Minibinder variants against a plant gamma-soluble NSF attachment protein

The binder covered a mostly helical surface of the gamma-soluble NSF attachment protein from flowering plants (Mesangiospermae), where aliphatic side chains, tyrosines and cysteines lay among charged residues.

Target sequence: MPSTANARSILCIQAYLSAIVIYLYAHDFQQAQKCYNDCSEVQAFLNSDQNRCATKLLSAYEEGDTEEVKRIGQSSAFNHLDHVVIRLARKLPTGDLQAINKDAAADDGEEALDEDDLT

The starting binder had 66 residues, forming two helices joined by a loop: SELEDDVLITLLVRKHGRQRREIRKANGGQTSPDAVAALVAKTLREAKAEAKILAPKLKAKRARNN

Folding the sequences together gives this model.
């Protein structure tokens, strides 16, 4: 029985869903979408409830359906994840999705000071 | 605690930027599924550890200012 391989697959699936939630909370829809696309190489993820949840969540963000984002984030789909991630899913930015996407661009520029401009 | 959670969330947002840069550097913007899982686990572990250290310091700083 490949219980060790199955446990590793389950942890990987949970890590992908966790990453998607973290990227969405950080206002980075593009990275969340990229993470989702990258895990398409994992067959166990494609057939999982976690994949179905991630698909619905990303689609809700693309459509700007804030009520669907709330519904999914409060669902039991995240109950197997780290408690921190569960709390993030419940607090996903759902009000102004256009402002959320603008914030992600600003966050990406947060490191602008690494250009050694302290000389 | 509520302060610890706030610190943790802030750290996760900041580490997301670093994690995104690491992924882009390592593979031209592409990363294996196992690498993503490892980075997520690492990011969570680090943010939790740092929040546990930083939250009491912020609480003490706020108390000292009173």
């Amino acid at each position: 029985m490949p219980s060790t391989a199955n446990a590793r697959s389950i942890l990987c699936i949970q890590a992908y869903l966790s990453a998607i939630v973290i990227y969405l909370y950080a206002h980075d829809f593009q990275q969340a979408q990229k993470c989702y696309n990258d895990c398409s190489e994992v067959q166990a993820f494609l057939n999982s409830d976690q994949n179905r949840c991630a698909t619905k969540l990303l689609s809700a963000y693309e459509e700007g359906d804030t009520e669907e984002v709330k519904r999914i984030g409060q669902s039991s789909a995240f109950n197997h994840l780290d408690h921190v991630v569960i709390r993030l899913a419940r607090k996903l930015p759902t009000g102004d999705l256009q402002a959320i996407n603008k914030d992600a661009a600003a966050d990406d520029g947060e490191e602008a000071l690494d250009e050694d401009d302290l000389t | 605690s509520e302060l610890e959670d706030d610190v943790l969330i802030t750290l996760l947002v900041r580490k997301h930027g670093r994690q995104r840069r690491e992924i882009r550097k390592a593979n031209g913007g592409q990363t294996s599924p196992d690498a993503v899982a490892a980075l997520v686990a690492k990011t969570l572990r680090e943010a939790k550890a740092e929040a546990k250290i930083l939250a009491p310091k912020l609480k003490a700083k706020r108390a000292r200012n009173n």

All structures and binding effects here were computed, and none was tested by experiment. Each round mutated the incumbent, the best design up to that point.

Round 1, p.Leu8Ala, was predicted to strengthen binding greatly. Both side chains at this first-helix position rested on target Val84. With alanine, the binder's second helix added contacts with target Ala15, Cys39 and Asp82, suggesting that less bulk let the helices settle closer. This variant became the incumbent.

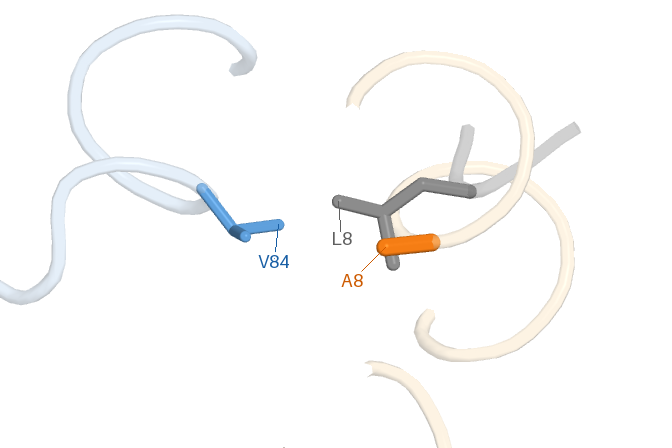
The p.Leu8Ala site beside target Val84, with the old side chain gray, the new one orange and the target blue. Each close-up shows one of several predicted models, with close polar atoms joined by dashes; a bond that most other predictions lack is treated as absent in the text.

Round 2, p.His16Asn + p.Leu44Phe + p.Leu54Glu, was predicted to be strongly deleterious. Binder His16 had touched target Ile22, and binder Leu44 had lain against target Asp82, Val84 and Val85, while position 54 had no stable partner. The variant could not be placed reliably on the target, so its contacts were unknown and no single mutation could be blamed.

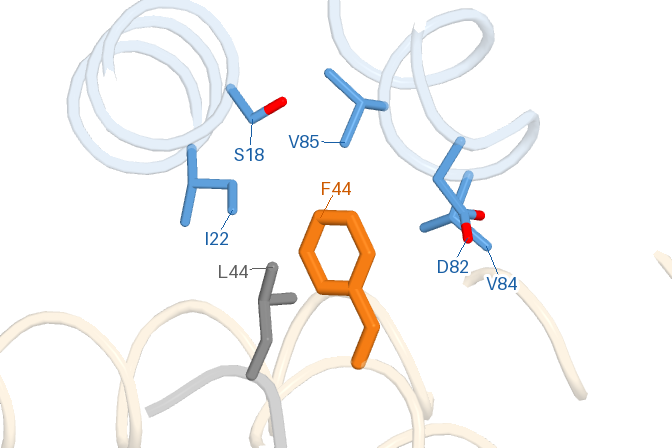
The p.Leu44Phe site with target Ser18, Ile22, Asp82, Val84 and Val85.

In round 3, p.Arg21Tyr left the design far less likely to bind, by the model. The first-helix arginine had only grazed target Asp107, Asp108 and Glu110, and tyrosine found no lasting partner. The binder shifted, losing second-helix contacts with target Cys35, Cys39 and Glu41. Attraction to the acidic stretch may have mattered despite the sparse contact.

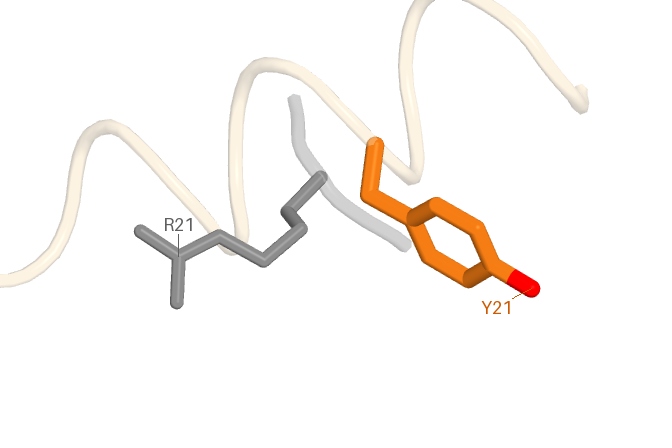
The p.Arg21Tyr site, with the old binder laid onto the new pose.

Round 4, p.Val36Glu, was predicted to weaken binding. This second-helix valine had nestled among target Tyr16, Cys35 and Cys39. Glutamate kept only Cys35 of these and hydrogen-bonded to target Tyr23, while binder Asp6 lost its salt bridge to target Lys91. Placing a charge in a largely nonpolar patch probably cost more than the new bond returned.

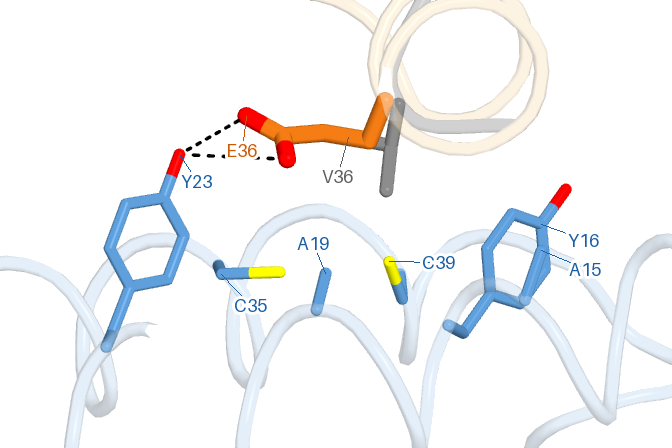
The p.Val36Glu site with target Tyr16, Tyr23, Cys35 and Cys39.

Round 5, p.Gly17Leu, was predicted to be beneficial. Glycine had offered the target no consistent contact, whereas leucine lay against target Tyr23, which also gained a hydrogen bond from binder His16. Covering the ring and steadying the first helix plausibly outweighed contacts lost elsewhere. The mutation was carried forward.

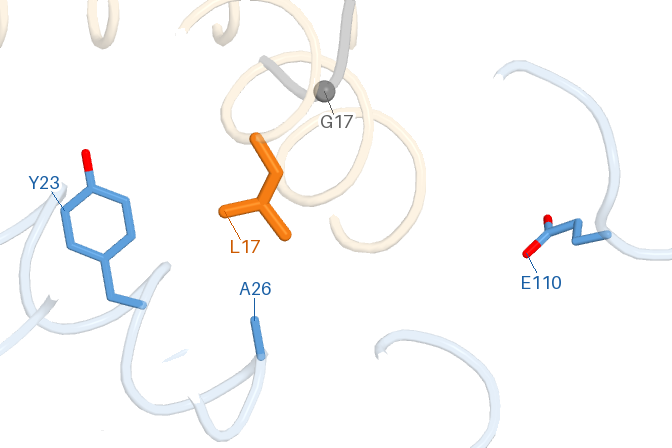
The p.Gly17Leu site with target Tyr23, Ala26 and Glu110.

In round 6, p.Val13Phe was predicted to weaken binding sharply. Valine had fitted between target Ile22, Tyr25 and Leu88, but phenylalanine reached only target Ala26. The binder moved, and its His16, Leu17 and Arg20 each lost an interaction with target Tyr23. The ring was probably too large for this first-helix site.

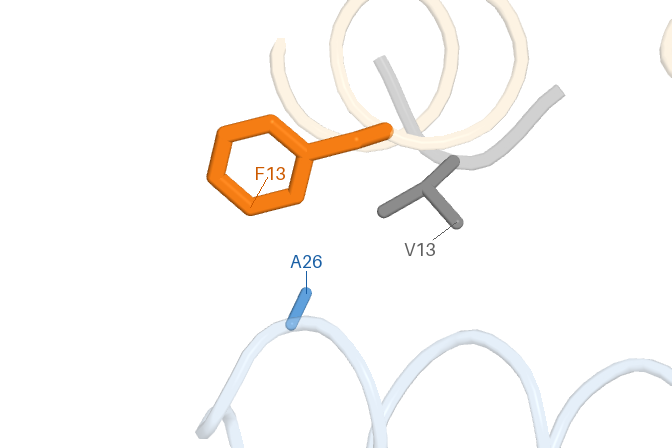
The p.Val13Phe site with target Ala26, the old binder laid onto the new pose.

Round 7, p.Arg20Ser + p.Thr31Ile + p.Ala41Phe, gave a design more likely to bind, by the model. Serine preserved arginine's hydrogen bond to target Tyr23 but gave up its packing against that residue and target Gln31. Two previously unengaged positions reached the target: loop residue Ile31 brushed Asp38, and second-helix Phe41 covered Leu11 and Ala15. As the binder shifted, its Arg24 formed a salt bridge with target Asp38, though close to the like charge of target Lys34. The gain could not be assigned to one mutation, and all three entered the incumbent.

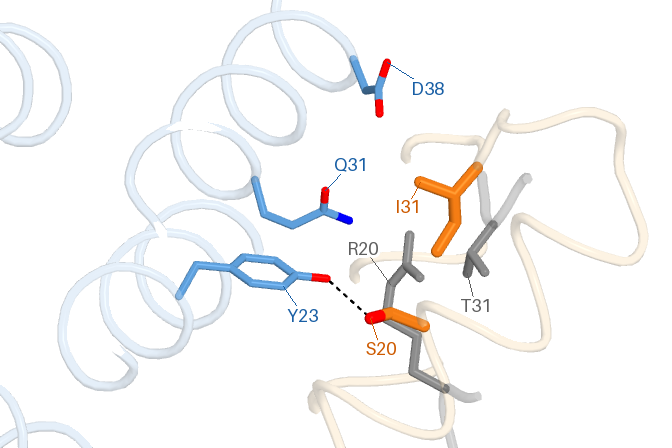
The p.Arg20Ser and p.Thr31Ile sites with target Tyr23, Gln31 and Asp38.

Round 8, p.Phe41Val, was predicted to be neutral. Valine fell short of target Leu11 and Ala15, and the binder shifted, losing the salt bridge from its Arg24. New contacts with target Ile22, Tyr23 and Leu113 may have compensated. The ring thus appeared dispensable, although the incumbent retained it.

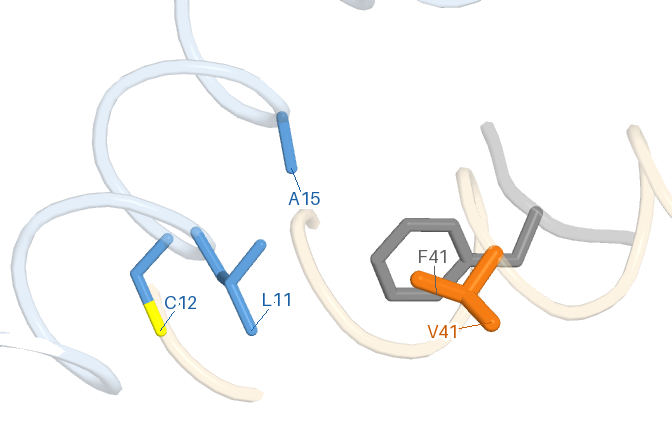
The p.Phe41Val site with target Leu11, Cys12 and Ala15.

In round 9, p.Asp5Ser left predicted binding about the same. Early in the first helix, aspartate had formed a hydrogen bond with target His83 and a salt bridge with target Arg87; serine scarcely reached either. Competition from water may have made these polar bonds worth little. The binder kept Asp5.

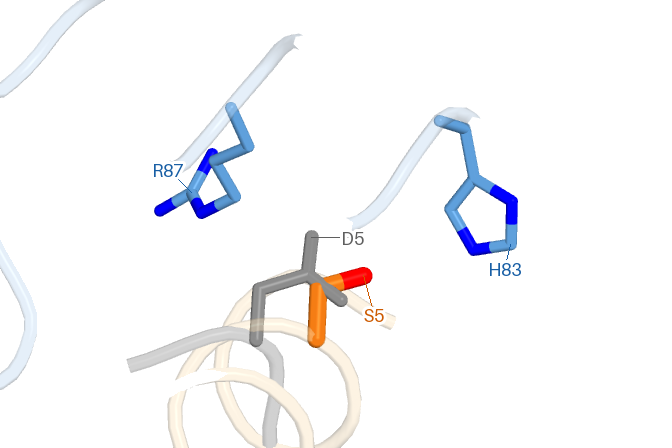
The p.Asp5Ser site with target His83 and Arg87.

Round 10, p.Lys15Tyr + p.Gln19Lys + p.Val36Tyr, was predicted to be neutral and was not adopted. Binder positions 15 and 19 stayed off the interface. Tyr36 retained packing against target Cys35 and Cys39 and hydrogen-bonded to target Gln31 and Asp38, while binder Ser20, Arg24 and Gly29 lost polar interactions. Set beside round 4, this suggested that position 36 tolerated bulk better than negative charge, though the accompanying mutations left some doubt.

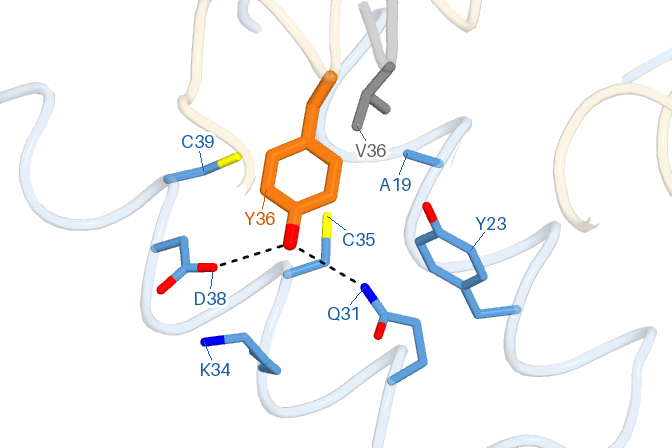
The p.Val36Tyr site with target Tyr23, Gln31, Cys35, Asp38 and Cys39.

With p.Gln19Arg + p.Leu44Tyr + p.Glu50Val in round 11, the design was far less likely to bind, by the model. Of these positions, only 44 engaged the target. Tyrosine there gained a hydrogen bond to target Asp82 but lost leucine's contact with target Val85. As in round 2, a ring may have fitted poorly at this second-helix site, but neither round isolated that change.

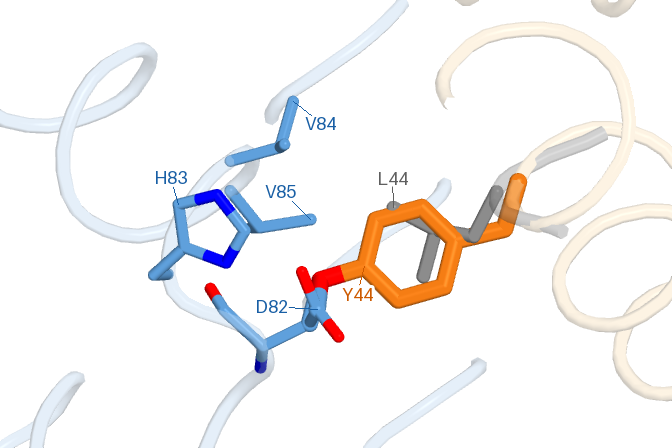
The p.Leu44Tyr site with target Asp82, His83, Val84 and Val85.

Round 12, p.Ile9Tyr + p.Arg18His + p.Leu54Lys, was predicted to be deleterious. In the first helix, tyrosine met the same target residues as isoleucine: Tyr25, Arg87, Leu88 and Lys91. Binder position 18 remained unengaged, and position 54 lost a faint touch on target Leu113. These contacts did not explain the decline.

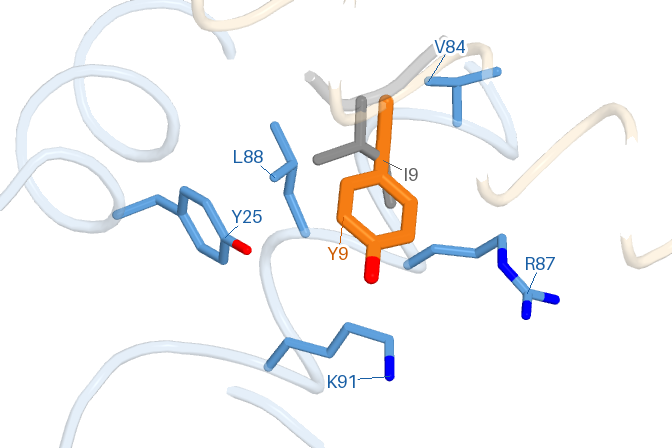
The p.Ile9Tyr site with target Tyr25, Arg87, Leu88 and Lys91.

In round 13, p.Arg64Lys made no appreciable difference to predicted binding. The exchange conserved charge at the end of the second helix, where neither residue held the target. The incumbent stood.

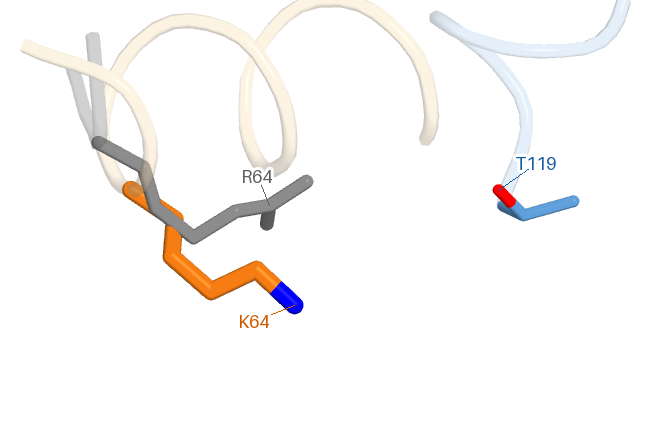
The p.Arg64Lys site with target Thr119.

Round 14, p.Lys15Asn + p.Arg24Asp + p.Glu50Phe, was predicted to weaken binding. Aspartate at binder position 24 only skimmed target Gln31 and Lys34, the salt bridge to target Asp38 disappeared, and the binder shifted. Since positions 15 and 50 stayed clear of the target, the charge reversal was the likeliest cause, although round 8 had lost the same bridge without a predicted penalty.

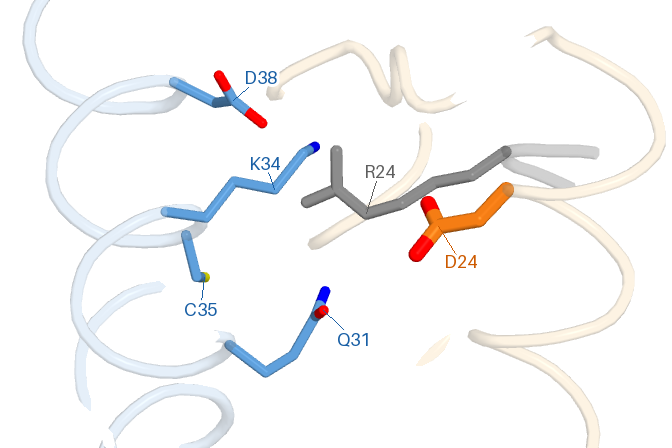
The p.Arg24Asp site with target Gln31, Lys34, Cys35 and Asp38.

Round 15, p.Gly29Asp, was predicted to be neutral. The loop traded a backbone hydrogen bond with target Lys34 for packing and a salt bridge with the same lysine, apparently an even exchange. Glycine was retained.

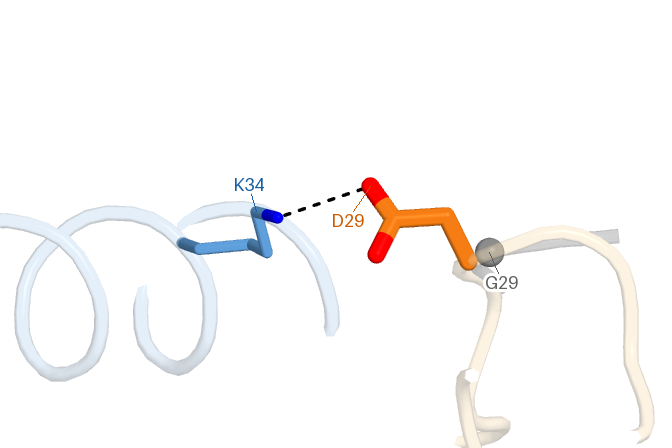
The p.Gly29Asp site with target Lys34.

After p.Glu22Gln in round 16, the design was about as likely to bind as before, by the model. Neither side chain made a persistent target contact from this first-helix position, and the mutation was not kept.

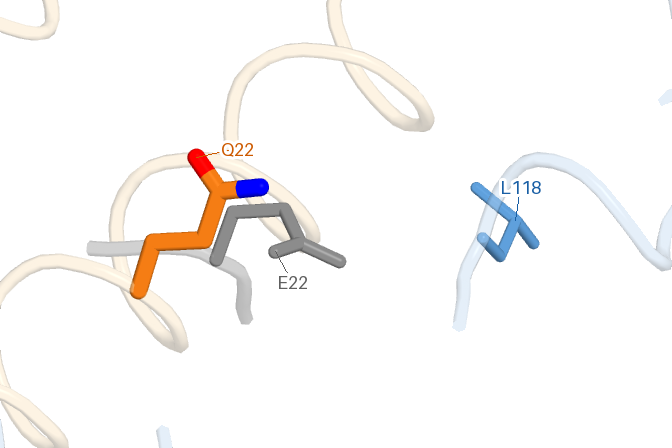
The p.Glu22Gln site with target Leu118.

The best design overall was the incumbent from round 7, carrying p.Leu8Ala + p.Gly17Leu + p.Arg20Ser + p.Thr31Ile + p.Ala41Phe. Its interface was modeled with confidence, and it was predicted to be far more likely to bind than the start.

Final sequence: SELEDDVAITLLVRKHLRQSREIRKANGGQISPDAVAALVFKTLREAKAEAKILAPKLKAKRARNN

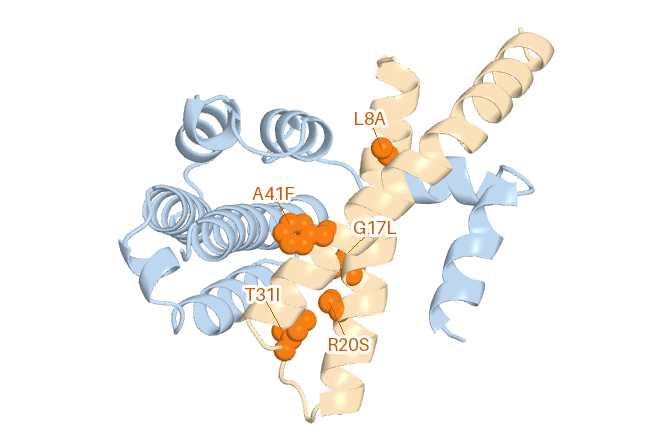
The final complex, with the target pale blue, the binder pale orange and side chains that differ from the start as orange spheres.

The predictions favored a binder presenting closely fitted aliphatic side chains. On the first helix, that meant a small Ala8 against target Val84, Ile9 and Val13 around target Tyr25, and Leu17 on target Tyr23. On the second, it meant an uncharged residue at 36 beside target Cys35 and Cys39, and Leu44 against target Val84 and Val85. Binder Ser20, Ile31 and Phe41 were favored as a group, and arginines at 21 and 24, near acidic target residues, appeared worth keeping. Binder positions 5, 22, 29, 41 and 64 tolerated the neutral replacements described above. The predictions disfavored phenylalanine at 13, tyrosine at 21 and glutamate at 36 and, less certainly because they came with other mutations, aromatic rings at 9 and 44 and aspartate at 24.